User: What surface of Bacillus subtilis YjcQ does this 82-residue minibinder have to cover?

Target: MNKDKLRYAILKEIFEGNTPLSENDIGVTEDQFDDAVNFLKREGYIIGVHYSDDRPHLYKLGPELTEKGENYLKENGTWSKAYKTIKEIKDWIK

Starting binder: GKETKVQFELAPTRKGRIFVVVKIDNVLYSVSLKPGETSKLGDVTVKLISATKKEITVKINDKEYTLKFKDGHAVVEVIYNQ

Modelled complex:
């Protein structure tokens, strides 16, 4: 599983307003999802992550990209049409 | 006398708690509540009255709302006039 692609997909879905978003929506493990969300929060790409049940959550209200997060999408702009729906993300990020 | 838009998201968590996110204008608040618990989030008071597998009853300031879950979440928007 390509971590950079998973990070990109999460940023893109948040940017397009497709929250709430969880590992089940994408078809990855909790660990893979949480690692990506924690990275994005820690490194300043997103804000509005809430922790409950000892895990990060991307609820409907809260998640937003920072300017750094928007720049990440721009820097990887060739991926902007790599998939159409959330259900296709798993196949793309392999 | 201005309208204030308040958005709520309520999601079940472990041990019968409900996680509540409130957005007032551009400010976010959150709290985890058990049935019967009350919290003040910004200028809004939220009391969780009950939660079942089908629905949540919550009191927001002076009004009660019964909300049904959709995709594991319940959302409500409330407008207050001052």
């Amino acid at each position: 599983m390509n971590k950079d692609k998973l990070r990109y997909a999460i940023l893109k879905e948040i940017f397009e307003g497709n929250t709430p978003l969880s590992e089940n929506d994408i078809g990855v493990t909790e660990d893979q999802f949480d690692d990506a969300v924690n990275f994005l929060k820690r490194e300043g790409y997103i804000i509005g992550v809430h922790y409950s049940d000892d895990r990060p959550h991307l609820y409907k209200l809260g998640p937003e990209l920072t300017e750094k997060g928007e720049n990440y999408l721009k820097e990887n702009g060739t991926w902007s049409k790599a998939y159409k729906t959330i259900k296709e993300i798993k196949d793309w990020i392999k | 006398g201005k309208e204030t838009k308040v958005q709520f998201e309520l999601a079940p968590t472990r041990k019968g708690r409900i996680f509540v996110v409130v957005k007032i204008d551009n400010v976010l608040y959150s709290v985890s509540l058990k049935p019967g618990e009350t919290s003040k989030l910004g200028d809004v008071t939220v009391k969780l009255i009950s939660a079942t597998k089908k629905e949540i009853t919550v009191k927001i300031n002076d009004k009660e709302y019964t909300l049904k879950f959709k995709d594991g979440h319940a959302v409500v928007e409330v407008i207050y006039n001052q």

Model: A short strand and nearby loops, with a mix of aromatic, aliphatic and charged side chains. All structures and outcomes here are computed predictions, not measurements.

User: The first design makes Q7M in binder strand 1 and R14N in a loop. Can it out-bind the start, which has no reliable pose or contacts?

Model: No, it is predicted to fall slightly short. Its placement is also uncertain, so contacts cannot explain why. The start remains the current lead.

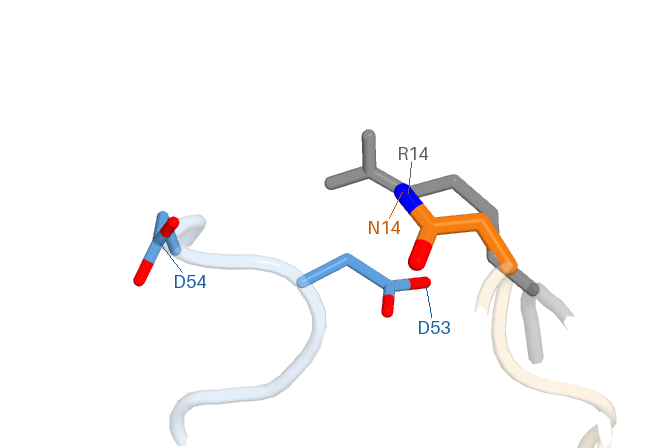
R14N is shown with target Asp53 and Asp54, with the old side chain gray, the new one orange and target residues blue. Only one of the repeated predictions is pictured each time, with dashes for its possible hydrogen bonds; the description keeps to bonds found in a majority of the models.

User: Does R14K with L28K, in strand 3, disrupt association?

Model: Yes, predicted association suffers, and both are dropped. Trading hydrophobic leucine for a charge may be costly, but no settled pose supports that guess.

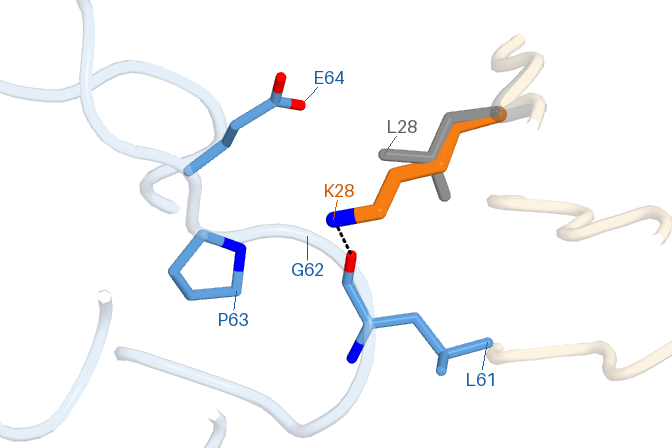
L28K is shown with target Leu61, Gly62, Pro63 and Glu64, the old binder overlaid on the new pose.

User: Weaker or stronger: the binder with K23W, in strand 2?

Model: Neither, as modelled. The large aromatic side chain leaves the pose unresolved and is not kept.

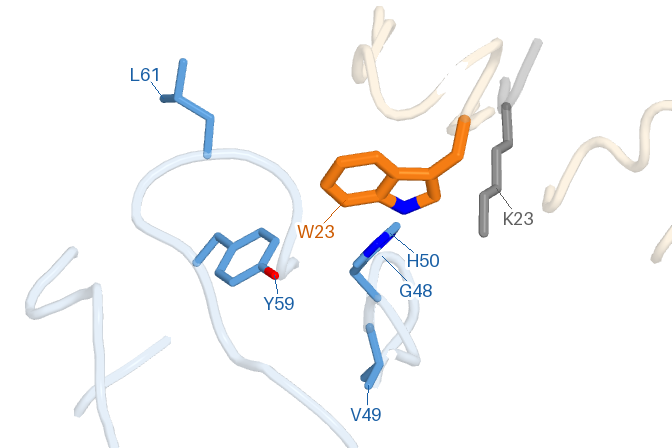
K23W is shown with target His50, Tyr59 and Leu61, the old binder overlaid on the new pose.

User: Would you expect the loop substitutions R14K and D25N to help engagement?

Model: No, predicted engagement seems unaffected. One preserves a positive charge and the other removes a negative one, yet placement stays uncertain. Neither is retained.

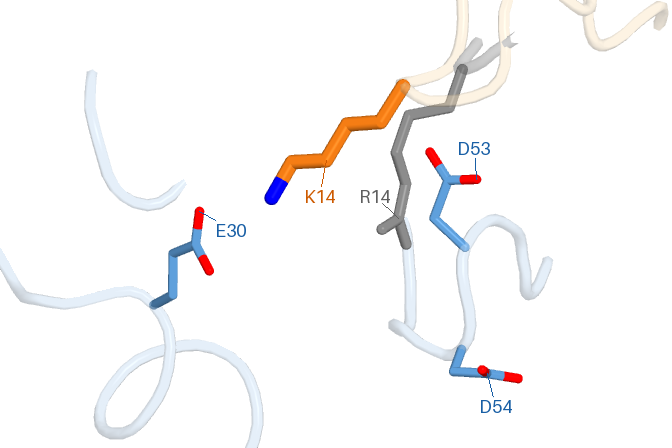
R14K is shown with target Glu30, Asp53 and Asp54.

User: Is F19V, in strand 2, a gain, a loss or neutral for binding?

Model: Neutral, by prediction. Replacing the ring with a small branched side chain yields no dependable pose, so the start still leads.

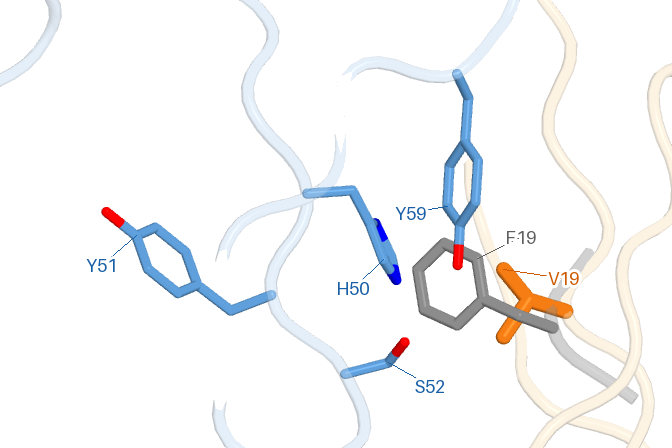
F19V is shown with target His50, Tyr51, Ser52 and Tyr59.

User: Does R14K with F19E bind less or more avidly than the current lead?

Model: More avidly, in the prediction, and both carry forward. A pose emerges: binder Lys14 rests against target Asp53 with a backbone hydrogen bond, while binder Glu19 touches and hydrogen-bonds to target His50. A polar side chain may suit that histidine, but neither substitution is tested alone.

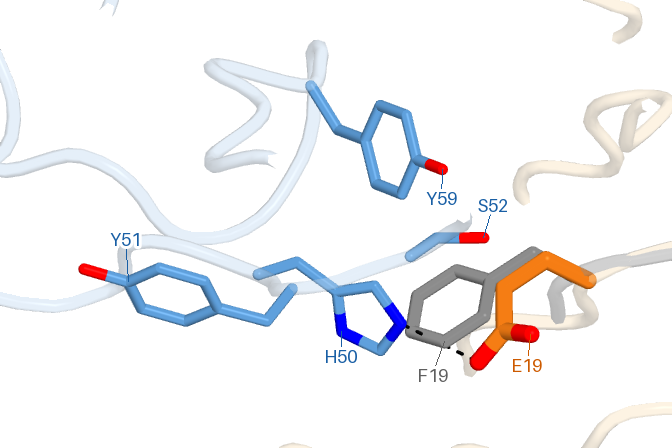
F19E is shown with target His50, Tyr51, Ser52 and Tyr59.

User: Next come L10F and S30H. Binder Leu10, in strand 1, has no persistent target contact, and Ser30, in strand 3, grazes target His50. Can this design out-bind the current lead?

Model: Yes, by a large predicted margin, and it takes over. Binder His30 hydrogen-bonds to target His50 and lies against it and Tyr59, while binder Phe10 makes no lasting contact. Binder Glu19 gains packing and a hydrogen bond with target Ser52, though binder Val21 loses target Tyr59. Histidine's longer reach plausibly helps, but the credit belongs to the pair.

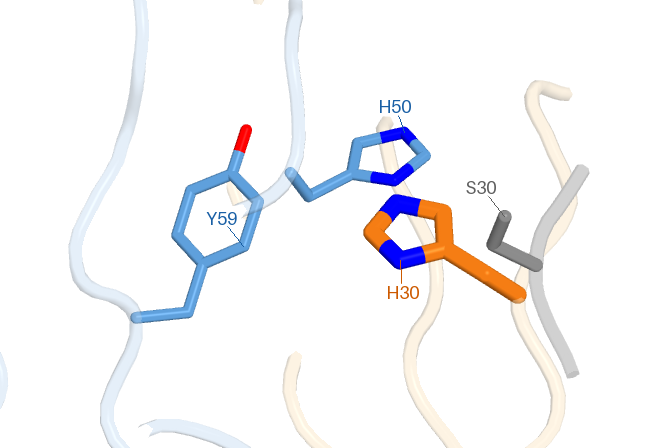
S30H is shown with target His50 and Tyr59.

User: Binder Val21, in strand 2, touches target Leu61. Does V21L disrupt association?

Model: No, modelled association improves, and the substitution stays. Binder Leu21 reaches both Tyr59 and Leu61 of the target, probably filling hydrophobic space better. Meanwhile binder Leu28 loses target Gly62, and binder His30 loses target Tyr59 and its hydrogen bond to His50, suggesting that bond is dispensable.

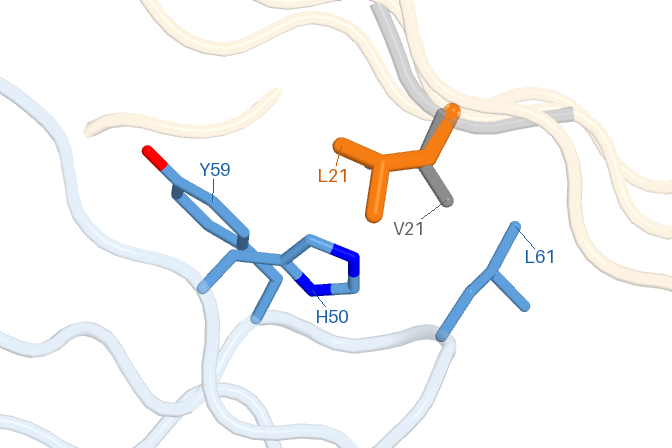
V21L is shown with target His50, Tyr59 and Leu61.

User: Binder Gln7 lies against target Leu61, while binder Val22, in strand 2, has no stable target contact. Weaker or stronger with Q7L and V22I?

Model: Weaker, as computed, so both are discarded. Binder Leu7 still meets target Leu61, and binder Ile22 just brushes it. These contacts do not explain the decline.

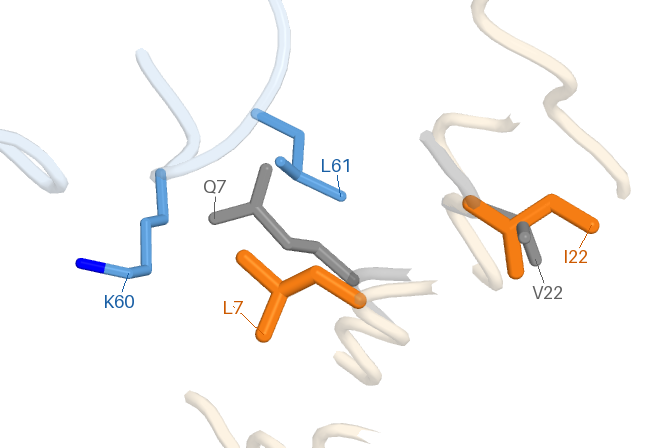
Q7L and V22I are shown with target Lys60 and Leu61.

User: Binder Glu9, in strand 1, lies across target Tyr59, Lys60 and Leu61, hydrogen-bonding to the backbone of the last two. Binder loop residue His73 touches target Pro20 and Tyr59. Would you expect E9Q with H73N to help engagement?

Model: No, they are expected to hinder it greatly, and the current lead stands. Binder Gln9 keeps the same contacts, but binder Asn73 and Glu19 both lose target Tyr59. Binder His30 regains its hydrogen bond to target His50, and binder Asp71 approaches the like-charged target Asp25. Neutral glutamine may accept backbone hydrogen bonds less strongly, or the lost tyrosine packing may matter; the effects are not separated.

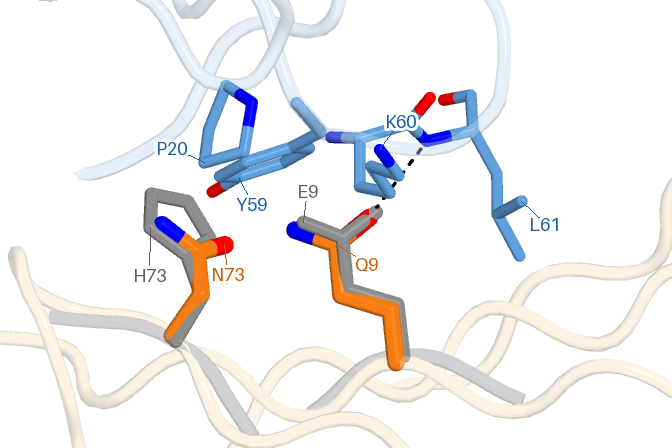
E9Q and H73N are shown with target Pro20, Tyr59, Lys60 and Leu61.

User: Binder Thr13, in strand 1, skims target Ser52 and Asp53, and binder Lys14 holds that aspartate as before. Label T13R with K14N as gain, loss or neutral.

Model: A predicted loss, so neither stays. Yet binder Arg13 contacts target Ser52, Asp53, His57 and Tyr59, hydrogen-bonding to the last two, and binder Asn14 adds a hydrogen bond to target Asp53. Losing lysine's charge beside that aspartate may outweigh these additions, and binder Asp71 again nears target Asp25.

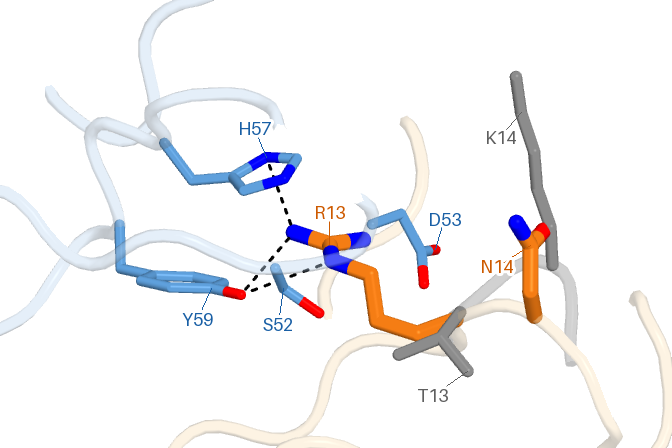
T13R and K14N are shown with target Ser52, Asp53, His57 and Tyr59.

User: Binder Val75, in strand 8, contacts target Lys60. Does the V75F design bind less or more avidly?

Model: More avidly, as modelled, making it the current lead. Binder Phe75 covers target Leu61 as well as Lys60, so its ring probably buries more nonpolar surface.

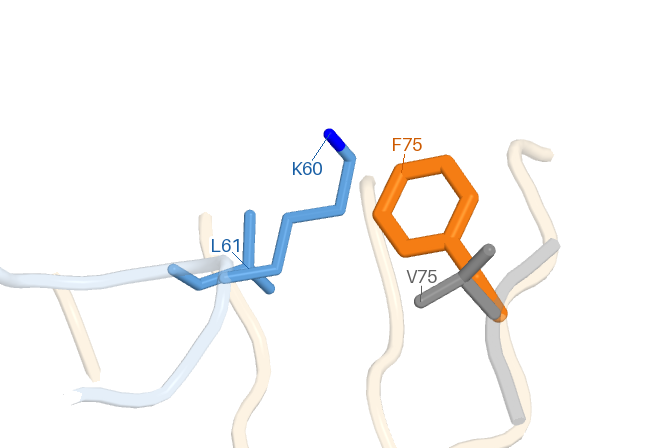
V75F is shown with target Lys60 and Leu61.

User: Binder Lys53 sits in a loop without consistent target contact. Can K53D out-bind the current lead?

Model: No, the prediction is a tie, and it is not adopted. The aspartate also stays off the interface, which likely explains why reversing the charge matters little.

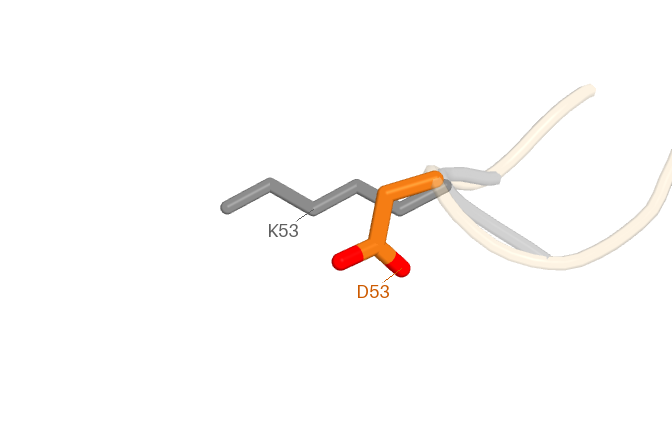
K53D is shown with no target residue near enough to draw.

User: Binder Lys5, in strand 1, lacks a regular target partner. Binder Glu19 touches target Ser52 and Tyr59, hydrogen-bonding to the serine. Does K5L with E19V disrupt association?

Model: No, predicted association is about the same, and the current lead stays. Binder Leu5 finds no partner, Val19 keeps only target Tyr59, and binder Leu28 loses target His50. The glutamate's hydrogen bond seems inessential here, unless K5L compensates.

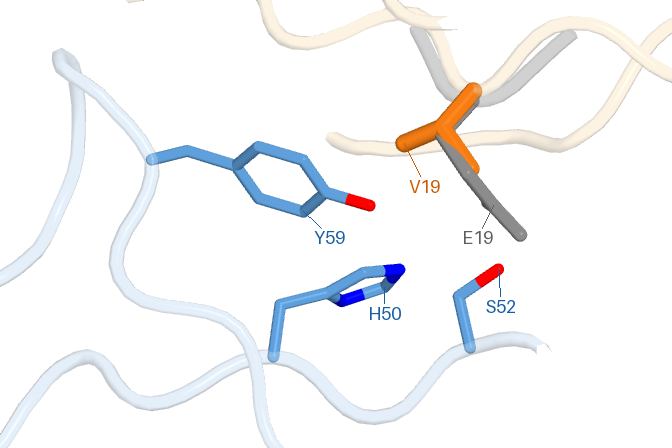
E19V is shown with target His50, Ser52 and Tyr59.

User: Which design is best overall?

Model: The one carrying L10F, R14K, F19E, V21L, S30H and V75F. It is predicted to bind far better than the start, with a confidently modelled interface.

Final binder: GKETKVQFEFAPTKKGRIEVLVKIDNVLYHVSLKPGETSKLGDVTVKLISATKKEITVKINDKEYTLKFKDGHAFVEVIYNQ

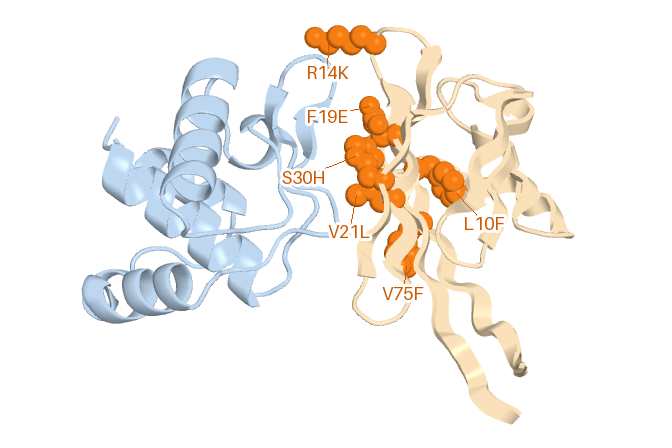
The final complex shows the target in pale blue and the binder in pale orange, with side chains changed from the start as orange spheres.

User: What does this target want from a binder?

Model: The predictions favor covering target Tyr59, Lys60 and Leu61. The clearest evidence supports larger hydrophobic side chains at two binder positions: leucine at 21 and phenylalanine at 75. Binder Gln7, Lys23 and Leu28 also surround target Leu61, and binder Ala11 meets target Tyr59. The predictions also favor keeping binder Glu9 against the target backbone together with binder His73 against target Pro20 and Tyr59.

Along target His50 to Asp53, they favor polar partners in binder His30, Glu19 and Lys14, though each arrives in a pair and position 19 appears to tolerate valine.

They argue against amides at both 9 and 73, and against the pairs Q7L with V22I and T13R with K14N. Extra contacts alone do not ensure better predicted binding.